# Tuning a nanobody against a bacterial flavodoxin domain-containing protein

The target, a bacterial flavodoxin domain-containing protein: MKTLITYCTTHGCTEKTATELKQFLGGEVLLINLKKEAVNDLSSFDRIIVGGSIHAGQIQKKVKEFCNDHLETLKNKELGLFICCMEEGEKAEIQLHDAFPEGLLLSAKATACLGGEFDFNKMNFFQKLIVKKVSKVENSVSHLNHDAIKRFSQQMNQIFNPFMFFV

The starting binder, a 113-residue nanobody: EVQLVESGGGVVQPGGSLRLSCVASRITYILYKMAWYRQTPGNQRDWLATINEYDRTAYADSVKGRFTVSRDNAKNTVYLQMNSLRPEDTALYYCRDIYNSYWGQGTLVTVSS

Folding the sequences together gives this model.
Amino acid sequence: MKTLITYCTTHGCTEKTATELKQFLGGEVLLINLKKEAVNDLSSFDRIIVGGSIHAGQIQKKVKEFCNDHLETLKNKELGLFICCMEEGEKAEIQLHDAFPEGLLLSAKATACLGGEFDFNKMNFFQKLIVKKVSKVENSVSHLNHDAIKRFSQQMNQIFNPFMFFV
Amino acid sequence: EVQLVESGGGVVQPGGSLRLSCVASRITYILYKMAWYRQTPGNQRDWLATINEYDRTAYADSVKGRFTVSRDNAKNTVYLQMNSLRPEDTALYYCRDIYNSYWGQGTLVTVSS
Repeated sequence: MKTLITYCTTHGCTEKTATELKQFLGGEVLLINLKKEAVNDLSSFDRIIVGGSIHAGQIQKKVKEFCNDHLETLKNKELGLFICCMEEGEKAEIQLHDAFPEGLLLSAKATACLGGEFDFNKMNFFQKLIVKKVSKVENSVSHLNHDAIKRFSQQMNQIFNPFMFFV
Repeated sequence: EVQLVESGGGVVQPGGSLRLSCVASRITYILYKMAWYRQTPGNQRDWLATINEYDRTAYADSVKGRFTVSRDNAKNTVYLQMNSLRPEDTALYYCRDIYNSYWGQGTLVTVSS
């Protein structure tokens, strides 16, 4: 099975997530950062995973453009969708739903919010002050949800057992 | 072994209607997130509609307003109601289990005068 993971990252969280997913997925896995590279031909991949991080309630423009440019092809692939965000619960679900076209969400085998992080080493003085005040976090923090990353990868690898609802 | 089985295809005149059905080969295999596709020779399968386990639906622009996907949980069956059929709707129609990536073998729909 040949897998493409596309992602977009400014501060490294989504790249860490994509790298961890690759370790769990197995087979041939290609990682492409949409901030650095374009992807024009998806025909050779059996499975495609699209991820991005949420900034001010929105997924990155490069991710939106990729989804729109390849909308029909993505619907024909074994599709996974994820976001990295600091929100949890219902708020994370809303951000996930807002990040991707509904047709992709309904065609995806797995969707998830996989956590987020703040890396103050990549911020200037004023960015740190604003983030610390808004987030109430004093130091760099990673809330990557490694259990969710593992569960997402298992959903992508597994045949879903339809008998579980009645047992 | 579980297989998806489509039925309800046939020959119909333009403007006519057909209802396709999709069931699993095993009575205990529950259909959750299901989609309909169609394929003409030499082309990839085209996505038409999806229905999830909560009955939320989405449609391709080419079939919006004419096709309706639905589920009957009591019969464990997913349907594609096709209205206002056109010659360009002639194709082999497949259902797909999104979670398990199972495909049916297809049912032929022919729309001709």

The site spans three stretches of the target: E72 to E78, which runs from a helix through a loop into a strand; G103 to K109, a helix end and the loop after it; and a largely hydrophobic segment around F160 and P162. Numbering is sequential along each chain and follows no antibody scheme.

Every structure and outcome here is a computational prediction, not a measurement. Each trial is compared with the parent, the best design so far.

## 1. Y29I

With Y29I in CDR1, the modelled interaction gets much weaker. The parent's tyrosine rests against target P162 and F163, whereas the variant cannot be placed reliably. A branched aliphatic side chain may be a poor substitute for a flat ring against these two cyclic residues.

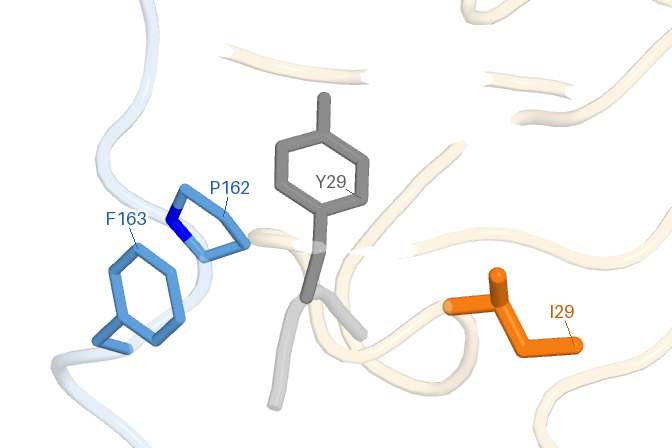
Y29I laid onto the parent's pose, with the old side chain gray, the new one orange, and target P162 and F163 blue. Here and below, any dashes link polar atoms that lie close in one sampled model; the text follows the consensus of the predictions, so the two can differ.

## 2. Y99S

The CDR3 swap Y99S scores far below the parent. Y99 lies against target K109 and F160, and with serine no dependable binding geometry emerges. Serine is probably too short to cover either neighbour.

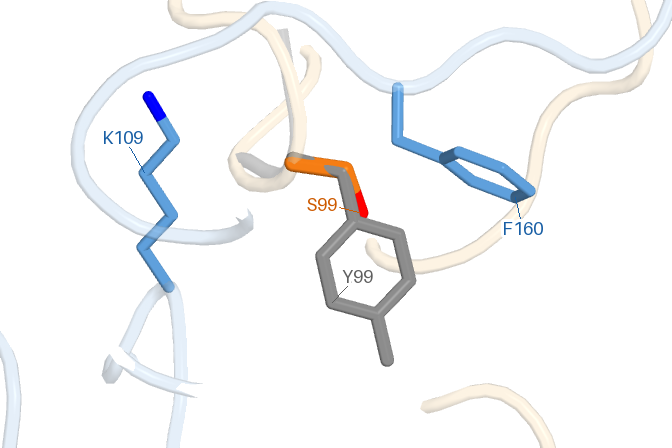
Y99S beside target K109 and F160.

## 3. K33R

K33R, in CDR1, is expected to hurt greatly. The lysine lies along target L106 and hydrogen-bonds to the backbone of L105, L106 and A108. Arginine keeps the charge, yet the pose becomes uncertain, suggesting that a compact ammonium group fits this helix end better than a broad guanidinium.

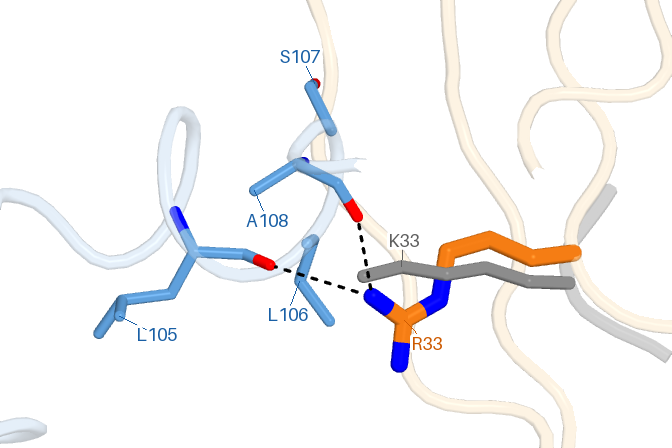
K33R with target L105, L106, S107 and A108.

## 4. S101D

S101D in CDR3 makes the modelled interaction far weaker. The serine hydrogen-bonds to target E78, while the variant has no convincing placement. Aspartate would replace a hydrogen-bond donor with a negative charge, which E78 is likely to repel.

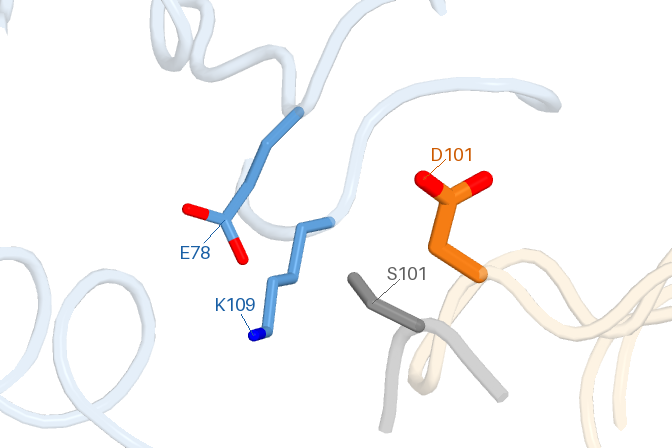
S101D near target E78 and K109.

## 5. I30Y

I30Y, in CDR1, scores about level with the parent. Isoleucine only grazes target P162; tyrosine leans on target M164 and forms a main-chain hydrogen bond with the backbone of P162. The extra contacts bring no clear predicted benefit, and the starting design remains the parent.

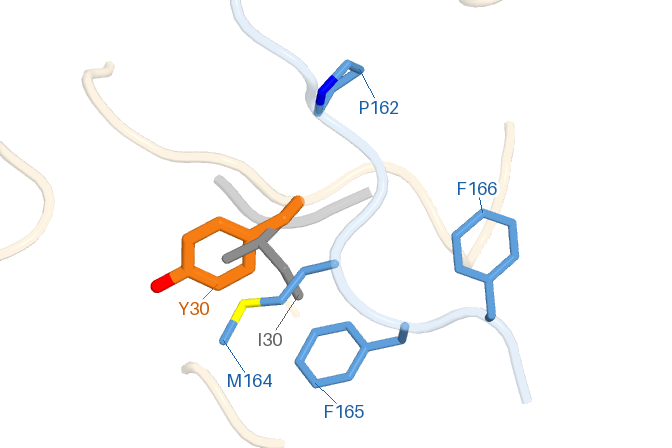
I30Y with target P162, M164, F165 and F166.

## 6. S101A

The CDR3 swap S101A falls far below the parent. Alanine lacks the hydroxyl that bonds to target E78, and the complex is no longer well defined. Since a small neutral residue fares poorly just as aspartate does, the hydroxyl itself appears to matter.

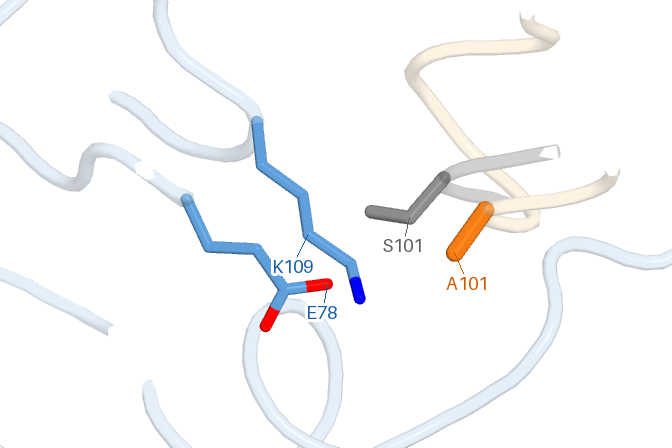
S101A near target E78 and K109.

## 7. A58G

With A58G in CDR2, the modelled interaction gets much stronger, and the variant becomes the parent. Alanine presses on target L106, whereas glycine only brushes it and target E102.

Elsewhere, binder W47 now meets L106, binder T50 hydrogen-bonds to the L106 backbone, and binder R96 bonds to the backbone of target K77. Binder Y32 loses its packing against target P162. Removing a methyl group plausibly lets the nanobody settle differently, trading a small contact for a better overall fit.

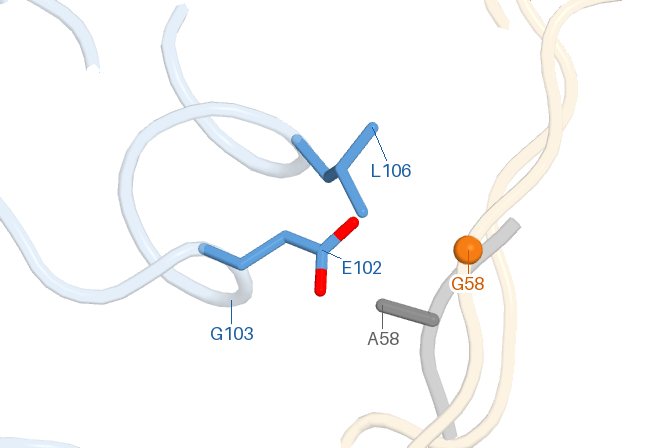
A58G with target E102, G103 and L106.

## 8. K33M/I98W

The pair K33M/I98W, in CDR1 and CDR3, is expected to hurt severely and is dropped. In the parent, K33 bonds to the backbone of target L105 and A108, and I98 sits against target S107. The variant finds no reliable pose. Methionine cannot make those bonds and tryptophan may be too bulky, but their effects cannot be separated.

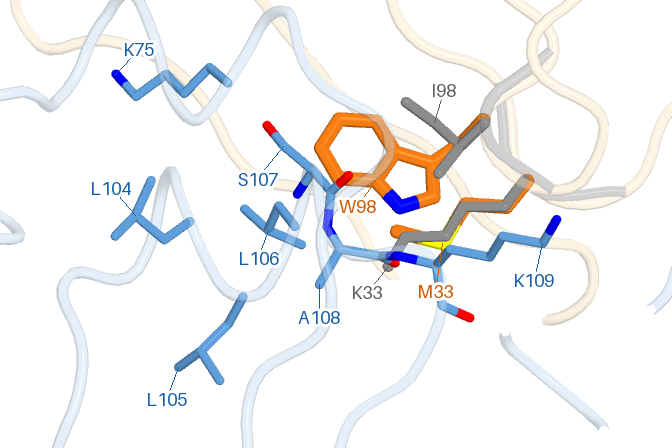
K33M/I98W laid onto the parent's pose, with target K75 and L104 to K109.

## 9. Y32L

Y32L in CDR1 scores above the parent and is carried forward. The tyrosine only skims target M164, F165 and F166, and leucine makes no consistent contact. Shedding a poorly seated ring may help, though the contacts do not explain the gain.

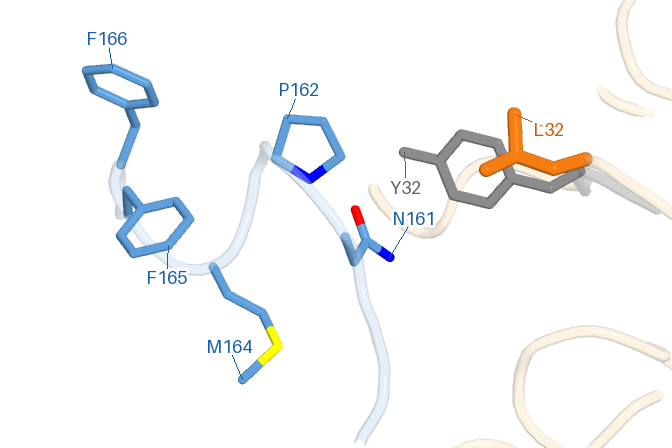
Y32L with target N161, P162, M164, F165 and F166.

## 10. R96N/N100F

The modelled interaction gets far weaker with the CDR3 pair R96N/N100F, so the parent stays. R96 hydrogen-bonds to the backbone of target K75 and K77, and N100 touches target I159; the variant's placement is uncertain. Asparagine probably lacks the reach of arginine, although the new phenylalanine could also be responsible.

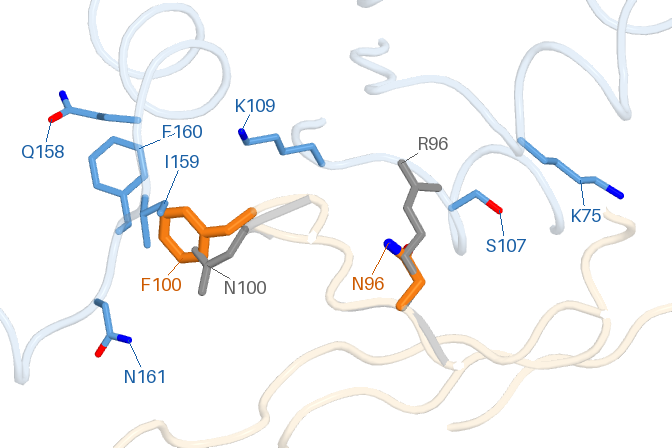
R96N/N100F laid onto the parent's pose, with target K75, S107, K109 and Q158 to N161.

## 11. Y29A/I30V

Y29A/I30V in CDR1 is expected to help, and both swaps join the parent. Y29 by now makes only glancing contact with target N161, and alanine has no steady partner. I30 rests on target F163, while valine just reaches P162. Meanwhile, binder S101 gains packing against target E78 and a hydrogen bond to target K109.

The benefit may therefore be indirect, and neither swap can be credited alone. Unlike in trial 1, the ring at position 29 has already left its packing partners, which may be why it can now be spared.

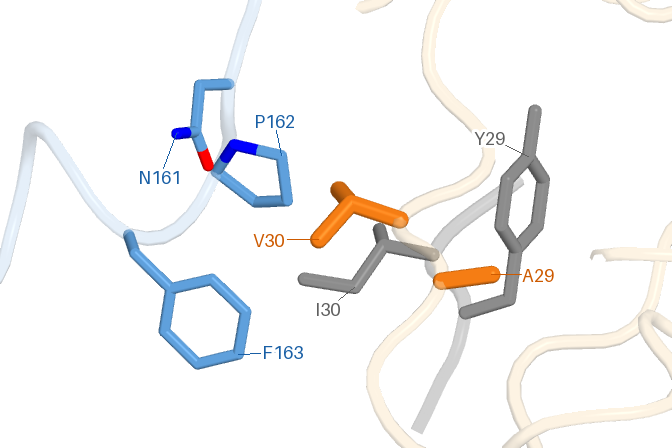
Y29A/I30V with target N161, P162 and F163.

## 12. R96K

R96K, in CDR3, scores far below the parent. Lysine forms a salt bridge with target E78 in place of arginine's hydrogen bonds to the backbone of target K75 and K77. Packing is also lost between binder Q44 and target E72, and between binder S101 and E78. Arginine's spread of donors seems to matter more than charge alone.

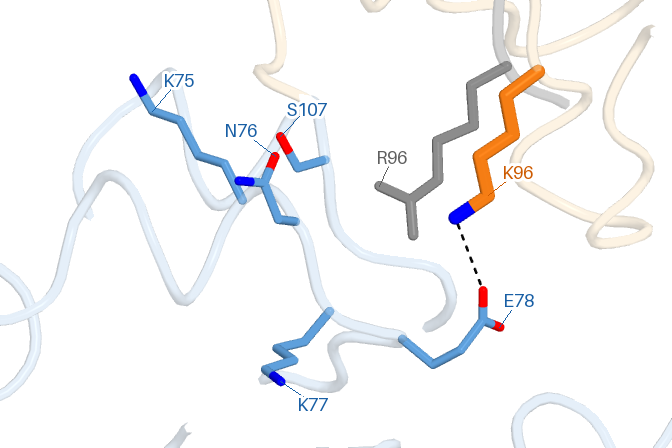
R96K with target K75, N76, K77, E78 and S107.

## 13. Y99D

Y99D in CDR3 leaves the modelled interaction much weaker. Tyrosine lies against target K109, but aspartate scarcely reaches K109 or Q158, and binder L32 loses the contact with target F160 that it has in this parent. An opposite charge apparently cannot replace a ring's surface against the lysine.

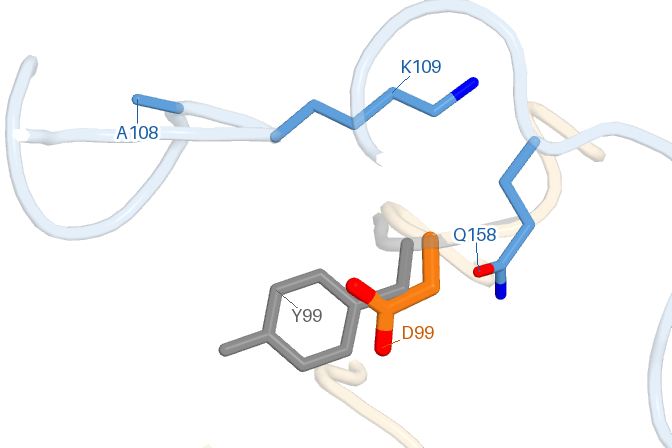
Y99D with target A108, K109 and Q158.

## 14. L32I/Y99F

The CDR1 and CDR3 pair L32I/Y99F is expected to hurt and is not kept. Isoleucine gives up leucine's contact with target F160, which binder V2 now meets. Phenylalanine rests on target Q158 instead of K109, and binder S101 loses its packing against target E78. Either the altered branching or the missing hydroxyl could account for the loss.

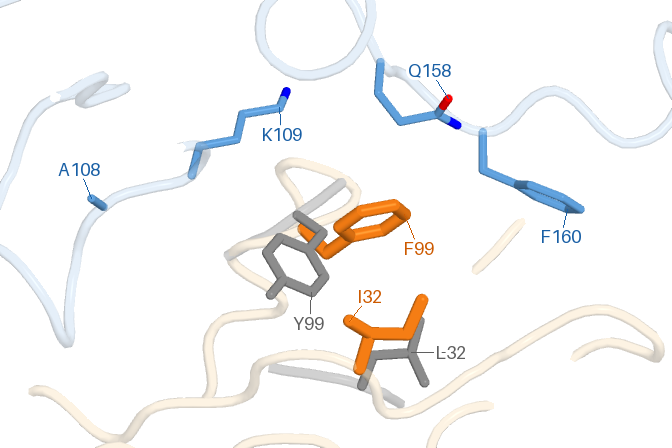
L32I/Y99F with target A108, K109, Q158 and F160.

## 15. Y99Q

With Y99Q in CDR3, the design scores far below the parent. Tyrosine's packing against target K109 gives way to faint contacts with K109, Q155, Q158 and F160. Binder S101 also loses its packing on target E78 and its bond to K109. As with serine and aspartate, a polar group seems unable to stand in for the ring.

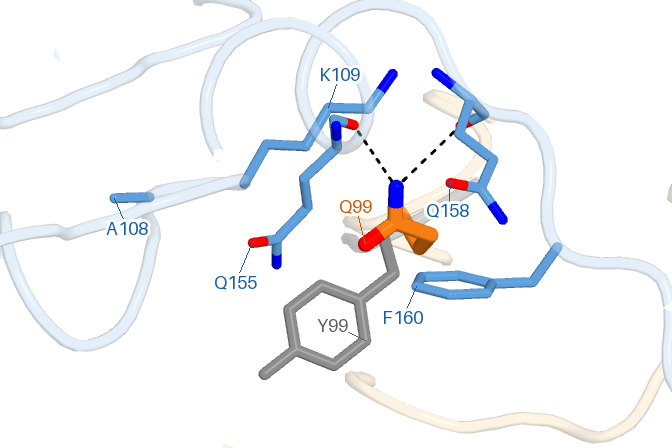
Y99Q with target A108, K109, Q155, Q158 and F160.

## The resulting design and what the target wants

The best design is that of trial 11, which carries Y29A/I30V/Y32L/A58G and scores far above the start, with a confidently predicted interface.

Its sequence: EVQLVESGGGVVQPGGSLRLSCVASRITAVLLKMAWYRQTPGNQRDWLATINEYDRTGYADSVKGRFTVSRDNAKNTVYLQMNSLRPEDTALYYCRDIYNSYWGQGTLVTVSS

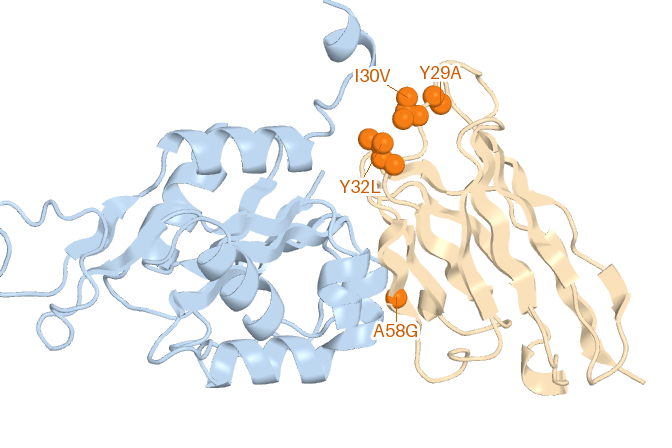
The final complex, with the target pale blue, the binder pale orange and the side chains that differ from the start as orange spheres.

The predictions favor a binder that hydrogen-bonds to the target's exposed backbone. Lysine at binder position 33 serves target L105 and A108, and arginine at 96 serves target K75 and K77. Binder Y37, R45 and T50 add further hydrogen bonds, and W47 covers target K75, G103 and L106, though no trial varies these four.

In CDR3, the models prefer tyrosine at 99 against target K109, and serine at 101 bonding to target E78 and K109. They also favor glycine at 58, next to target L106, and leucine at 32, near target F160. With those in place, the smaller pair of alanine at 29 and valine at 30 is expected to help.

The changes to avoid, according to the predictions, are exchanging lysine and arginine at 33 or 96, replacing the ring at 99 with a smaller polar group, and removing the hydroxyl at 101 or putting an acid there.